The target is the first Longin domain of a FUZ/MON1/HPS1 domain-containing protein from Hexamita inflata. The site of interest is a helix that displays hydrophobic side chains among polar ones, together with a neighbouring strand.

Target sequence: MIHRLVYYLDTQKSPICDLSFTKDIVSDVGALMNTFKALQKFSAQTAHQNLVKTQFIKNQQTYSAVIFFKENQTALFVVSEATDAFEQKLQKVSEKMFNLKQNERIREEVVEVLKNELE

The binder is a nanobody of 121 residues, numbered sequentially along the chain rather than by an antibody convention.

Starting nanobody: QVQLQESGGGLVQPGGSLRLSCAASGRTFSNDLMSWFRQAPGKEREFVATATSSGDRTFYADSVQGRFTVSRDNAKNTVYLQMNSLKPEDTAVYYCAIIDMSNMDDLKAYWGQGTQVTVSS

Co-folded model of the target and the binder:
Amino acid sequence: MIHRLVYYLDTQKSPICDLSFTKDIVSDVGALMNTFKALQKFSAQTAHQNLVKTQFIKNQQTYSAVIFFKENQTALFVVSEATDAFEQKLQKVSEKMFNLKQNERIREEVVEVLKNELE
Amino acid sequence: QVQLQESGGGLVQPGGSLRLSCAASGRTFSNDLMSWFRQAPGKEREFVATATSSGDRTFYADSVQGRFTVSRDNAKNTVYLQMNSLKPEDTAVYYCAIIDMSNMDDLKAYWGQGTQVTVSS
Repeated sequence: MIHRLVYYLDTQKSPICDLSFTKDIVSDVGALMNTFKALQKFSAQTAHQNLVKTQFIKNQQTYSAVIFFKENQTALFVVSEATDAFEQKLQKVSEKMFNLKQNERIREEVVEVLKNELE
Repeated sequence: QVQLQESGGGLVQPGGSLRLSCAASGRTFSNDLMSWFRQAPGKEREFVATATSSGDRTFYADSVQGRFTVSRDNAKNTVYLQMNSLKPEDTAVYYCAIIDMSNMDDLKAYWGQGTQVTVSS
């Protein structure tokens, strides 16, 4: 289950989309993104590091933040559990999102990608 | 002014364990990452693991997730990397770094000299 999606085109600017699907799931997305930006600055690009994840516990439930990136685009997902199969689905979603044309309808297009890939 | 000293590297068999330490001295930071990077021969330096200022959040490269654990002791200005289930692919020089996040428009990193980890039968 996806609790939150944050999509950036330029990680030094406000996100293109910030979609919350579950209230009460607290994540400090700003702090997570700042950590990720700092790590990207000092990491080599050899593996592209297409997947960075961290886990946290809230109300006795484990959650994951899963981060995909390509070029200057970043997609951060907060999910209940990141099984290998679900991570592959999220990777497909991120790839489709990263190929979307940047225009006024980008948020609507992102929602449509999510619906199509997670059904 | 900021000095980082790694220790704990060495030679170990596949499946073995090592614990790296990195003690920092000099100035203190209010918003930083204490991080581990590694560089294998002929490869670029890559991210391994990091702990945030409070140590309550940790991040790992996918290749080490579940096998390595980063932690920090802020009273000692020290970061640790517990490495379990070591593989030959983990052979590298491991670098400790502090990344100062107080100015996100001008990120600065301070590096240790590195410690060699060799995983070989």

Every structure here is modelled, and every effect on binding is a computed judgement of the modelled interface, not a measurement. At the outset, all three of the nanobody's CDR loops touch the target helix, while framework residues Phe37, Phe47 and Trp111 lie against target Leu39 or Phe42. Each step modifies the best design so far, called the incumbent, and is compared with it. Substitutions always refer to the binder.

We begin with Arg57→Val in CDR2, where the arginine rests against target Leu32. The variant scores above the starting design and becomes the incumbent. Valine packs against target Phe56 instead. A compact hydrocarbon side chain probably suits this nonpolar patch better than a long, flexible one whose charge needs water or an acidic partner.

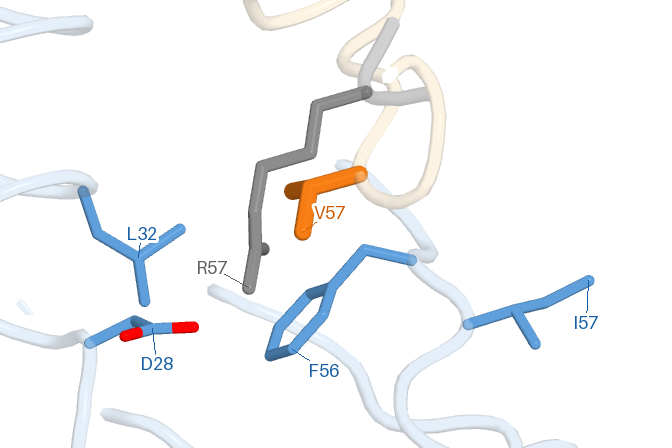
Arg57→Val near target Asp28, Leu32, Phe56 and Ile57, with the old side chain in gray, the new one in orange and target residues in blue. These views use one predicted model apiece and draw its polar contacts as dashes; some don't hold up in repeat predictions, and the text doesn't count them.

The next step is Ile99→Asp + Asp105→Ile, both in CDR3. Ile99 lies against target Phe42, and Asp105 forms a salt bridge with target Lys13. The result is a large predicted loss, and the incumbent stays. The variant cannot be placed reliably on the target, so there are no new contacts to read. Putting a charge beside an aromatic ring and removing an ion pair could each be costly, but their effects cannot be separated here.

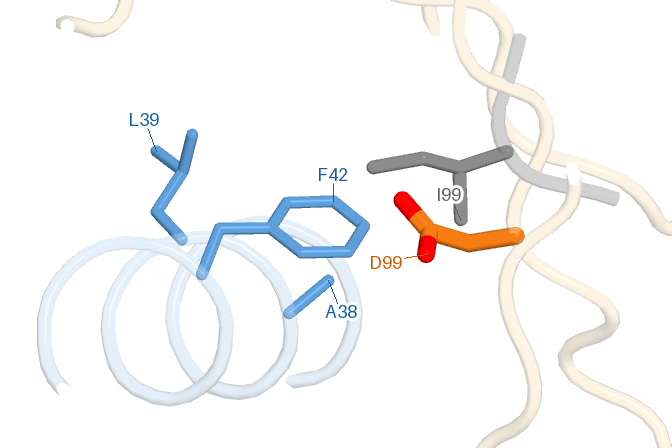
Ile99→Asp with target Ala38, Leu39 and Phe42.

Now consider Ser35→Phe in CDR1, where the serine only grazes target Leu39. This variant scores below the incumbent. The ring does pack on Leu39, and binder Phe59 and Met104 pick up contacts, but a backbone hydrogen bond between binder Arg45 and target Ala44 disappears. The added bulk seems to be accommodated by disturbing the fit elsewhere.

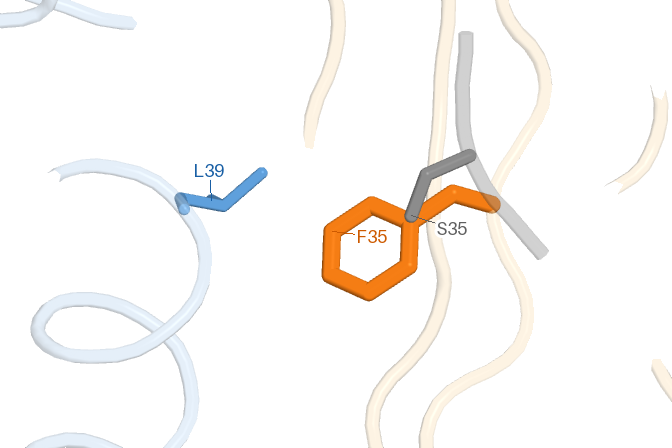
Ser35→Phe beside target Leu39.

Ser35→Gln replaces the same serine, with its faint contact to Leu39, by a longer polar residue. It is predicted to be deleterious. Glutamine merely brushes target Thr35 and Ala38 and finds no hydrogen bond across the interface. Since an aromatic and a polar replacement both lose, limited room is a plausible common cause.

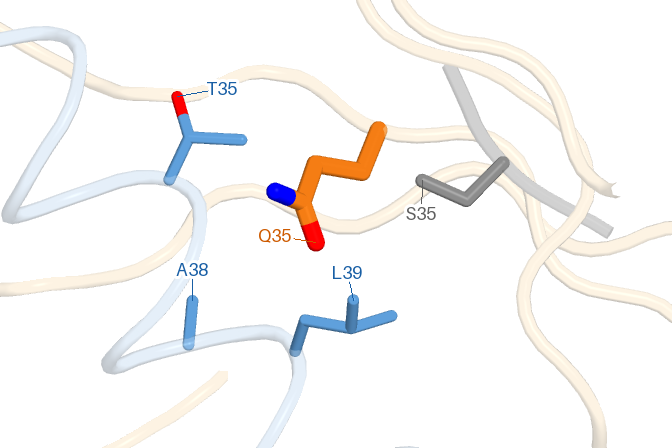
Ser35→Gln with target Thr35, Ala38 and Leu39.

In CDR3, Met101→Arg alters a residue that lies across target Asn34 and Ala38. The variant is markedly inferior by the score. Arginine keeps the Asn34 contact but leaves Ala38, nearby CDR3 contacts rearrange, and binder Thr50 parts from target Leu39. Methionine is uncharged and can mould itself to a shallow helical surface, whereas arginine probably brings a charge that this spot cannot satisfy.

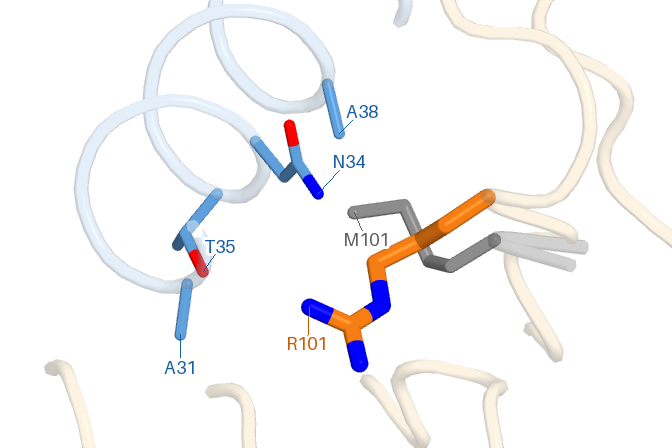
Met101→Arg with target Ala31, Asn34, Thr35 and Ala38.

Leu107→Phe + Ala109→Glu acts further along CDR3. The leucine fits against target Ala38, Lys41 and Phe42, and the alanine also meets Phe42. The pair scores far below the incumbent. Phe107 only skims Asn34, Lys37 and Lys41, Glu109 lies against Phe42, and binder Glu44 and Arg45 lose hold of target Ala44. A ring that fails to seat and a carboxylate on a hydrophobic surface are both suspects.

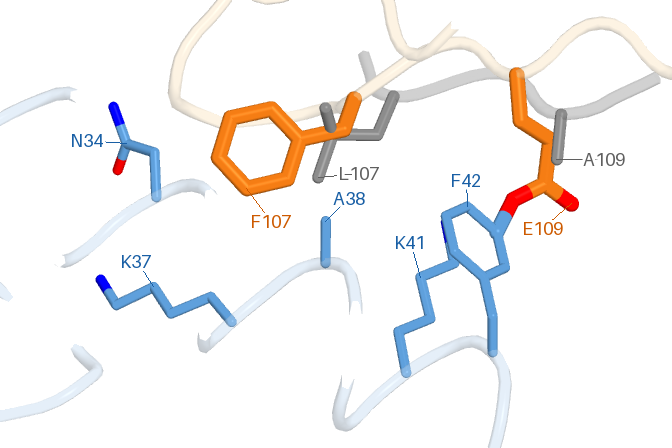
Leu107→Phe + Ala109→Glu with target Asn34, Lys37, Ala38, Lys41 and Phe42.

Phe59→Tyr adds a hydroxyl to a CDR2 ring that touches target Leu32, Thr35 and Thr54. The substitution is predicted to be neutral and is not retained. Tyrosine keeps Thr35 and Thr54 and trades Leu32 for Phe36 and Phe56. The hydroxyl makes no hydrogen bond to the target, so this looks like an exchange of comparable packing arrangements.

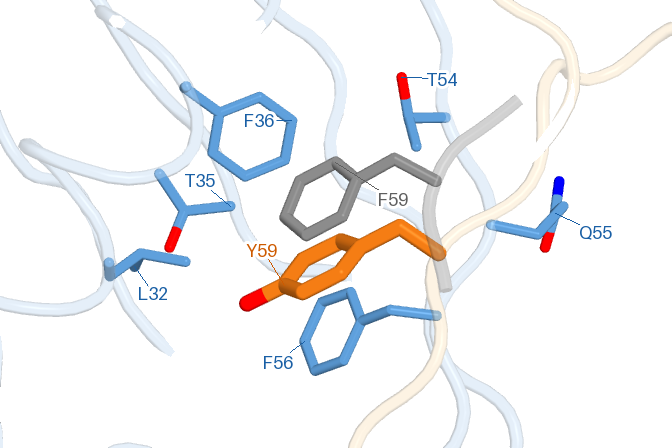
Phe59→Tyr with target Leu32, Thr35, Phe36, Thr54, Gln55 and Phe56.

Next comes Ser35→Arg + Thr58→Asp. Ser35 is at the fringe of target Leu39, while Thr58, in CDR2, lightly touches the target strand from Thr54 to Phe56. The predicted loss is large. No dependable bound arrangement emerges for this variant. Arginine would fit the pattern of larger residues faring poorly at binder position 35, though the aspartate may contribute too.

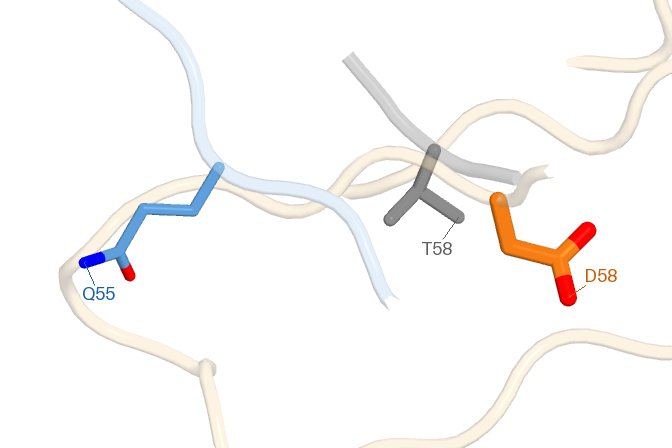
Thr58→Asp beside target Gln55.

Leu107→Ile moves a branch point in the side chain that contacts target Ala38, Lys41 and Phe42. The variant scores about level with the incumbent, which remains in place. Isoleucine still packs on Ala38 and Phe42, and its backbone makes a hydrogen bond with Lys41. An aliphatic residue of this size appears to serve in either shape.

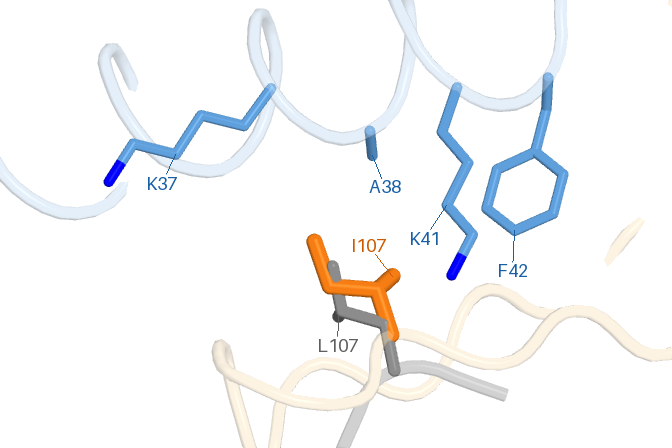
Leu107→Ile with target Lys37, Ala38, Lys41 and Phe42.

Leu33→Tyr + Ser35→Ile changes two CDR1 residues. Leu33 sits on target Thr35 and Leu39, and Ser35 has only marginal contact with Leu39. The combination is inferior by the score. Tyrosine moves over to Ala31 and Asn34, hydrogen bonding to the latter, while isoleucine packs on Leu39. Further contacts appear elsewhere, but binder Leu107 loses Ala38. The new interactions may not repay the displaced leucine packing, or position 35 may again be overfilled.

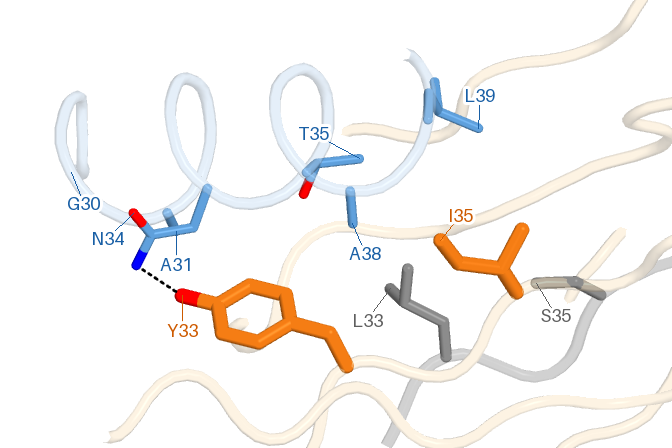
Leu33→Tyr + Ser35→Ile with target Ala31, Asn34, Thr35, Ala38 and Leu39.

With Met101→Tyr + Ala109→Met we return to CDR3, where Met101 covers target Asn34 and Ala38 and Ala109 meets Phe42. This pair is predicted to be deleterious. Tyrosine has no persistent contact with the target. Met109 touches Phe42, but binder Trp111 no longer does, and the Arg45 backbone hydrogen bond is lost. Both the missing packing at position 101 and crowding around Phe42 could be responsible.

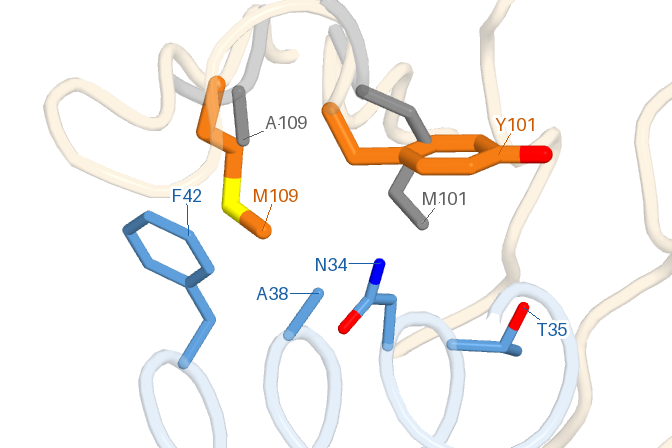
Met101→Tyr + Ala109→Met with target Asn34, Thr35, Ala38 and Phe42.

Asp56→Gly removes a CDR2 side chain that just reaches target Ile57. The score is essentially unchanged, and the aspartate is kept. Glycine makes no lasting target contact, which suggests that this peripheral position contributes little either way.

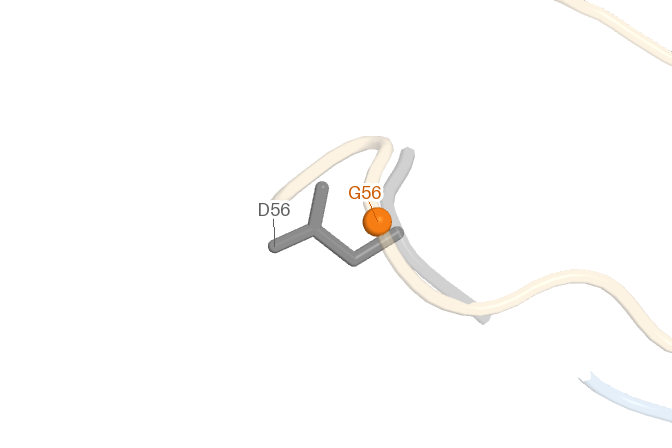
Asp56→Gly, with no target residue close enough to be drawn.

Also in CDR2, Thr50→Leu enlarges a residue that rests on target Leu39. It is predicted to be neutral, so the incumbent stands. Leucine holds on to Leu39 and reaches target Thr35 as well. There seems to be room for it, but a wider contact need not bring a predicted gain.

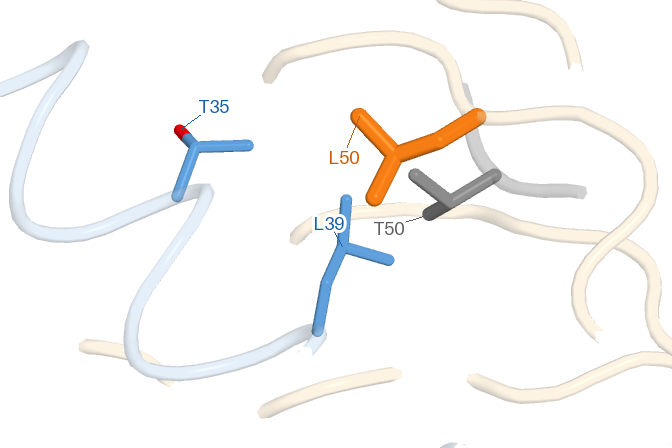
Thr50→Leu with target Thr35 and Leu39.

Phe59→Leu + Met104→Thr involves both CDR2 and CDR3. Phe59 contacts target Leu32, Thr35 and Thr54, and Met104 contacts Asn34. The variant is superior by the score, and both substitutions join Val57 in the new incumbent. Leu59 packs on Phe36, Thr54 and Phe56, and Thr104 makes a backbone hydrogen bond to Lys41.

The whole nanobody also shifts. Its framework Phe47 gains a backbone hydrogen bond to target Gln49 and packs on Leu51 and Thr54, while the Ala44 contacts and Thr50's contact with Leu39 are given up. Tyr59 also reached Phe36 and Phe56, without benefit, so the repositioning may matter more than those particular contacts. Neither substitution can be credited alone.

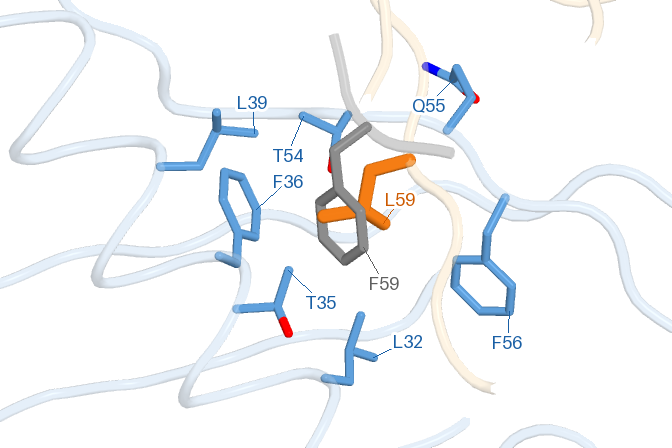
Phe59→Leu with target Leu32, Thr35, Phe36, Leu39, Thr54, Gln55 and Phe56.

Asp105→Gln alters a CDR3 residue whose backbone, in the shifted arrangement, forms a hydrogen bond with target Lys41. The outcome is a large predicted loss. Glutamine has no stable target contact, and the nanobody moves again. Phe47 abandons Gln49, Leu51 and Thr54 for a backbone hydrogen bond to Ser43, while Thr50 and Met101 regain earlier contacts. Glutamine has the same backbone atoms, so the aspartate side chain probably acts through loop shape or attraction to nearby target lysines. That reading also fits the earlier loss involving Ile105.

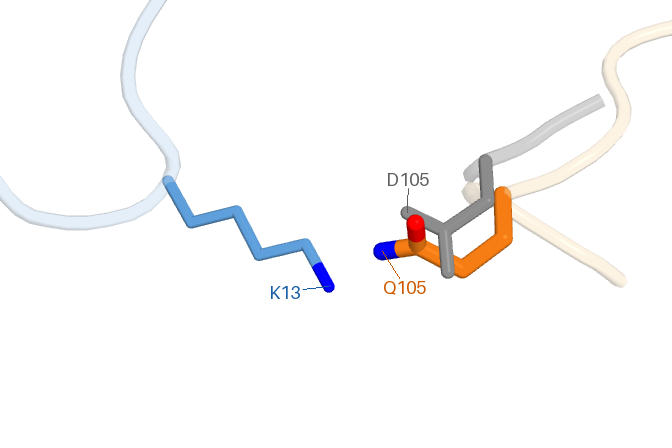
Asp105→Gln near target Lys13, with the old binder laid onto the new pose.

Ala109→Gly takes away the CDR3 methyl group that presses on target Phe42. This variant scores above the incumbent and replaces it. Glycine scarcely touches Phe42, but binder Ala97 now packs on that ring, Ile99 reaches Leu39 and Met101 meets Asn34. In exchange, Thr104 loses its hydrogen bond and Leu107 leaves Phe42. Extra room or backbone freedom probably lets the loop settle around the helix, consistent with the losses in both pairs that enlarged position 109.

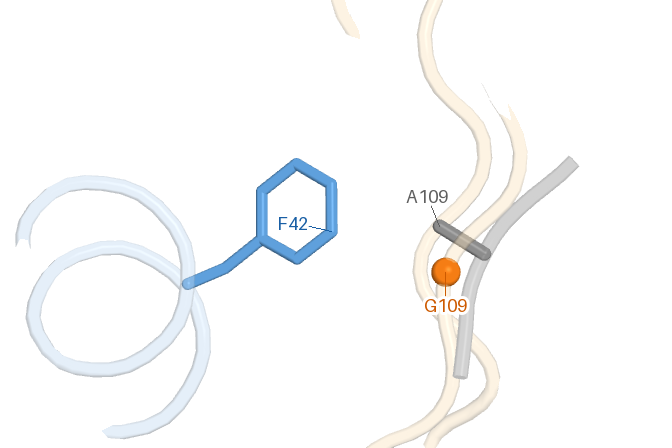
Ala109→Gly beside target Phe42.

The best design overall is therefore Arg57→Val + Phe59→Leu + Met104→Thr + Ala109→Gly. It scores far above the start, and its interface is predicted with confidence.

Final nanobody: QVQLQESGGGLVQPGGSLRLSCAASGRTFSNDLMSWFRQAPGKEREFVATATSSGDVTLYADSVQGRFTVSRDNAKNTVYLQMNSLKPEDTAVYYCAIIDMSNTDDLKGYWGQGTQVTVSS

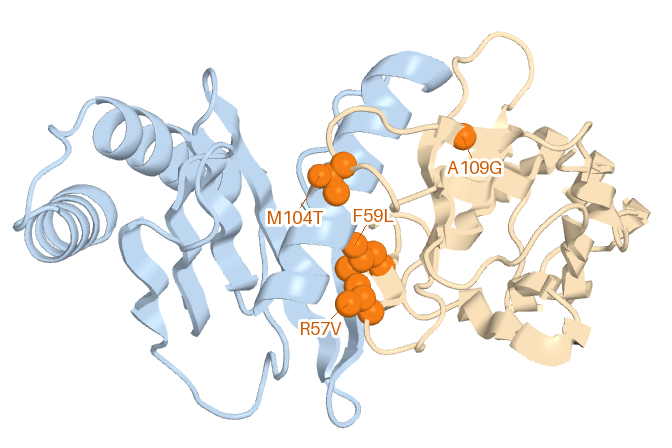
The whole final complex, with the target in pale blue, the binder in pale orange and the side chains that differ from the start as orange spheres.

For this target, the predictions favor hydrophobic coverage of the helix, centred on Leu39 and Phe42. Binder Phe37 and Ile99 contact both, Phe47 adds to Leu39, and Ala97 and Trp111 flank Phe42. Toward target Leu32, Phe36 and Phe56, modest aliphatic side chains are favored: valine at binder position 57 and leucine at 59, the latter supported only together with Thr104. Methionine at 101 and leucine or isoleucine at 107 suit the surface around target Ala38.

Polar framework contacts complete the modelled interface, although no step tests them directly. Binder Tyr60 pairs backbone to backbone with target Gln55, Asp62 forms a salt bridge with Lys53, and Gln65 hydrogen bonds to Thr62.

The predictions also favor keeping binder positions 35 and 109 small, with serine and glycine respectively, and retaining Asp105, even though it is not among the final interface contacts. They argue against arginine at 101 and, less firmly because those substitutions come in pairs, against acidic residues facing target Phe42 or aromatic rings at binder positions 33, 101 and 107.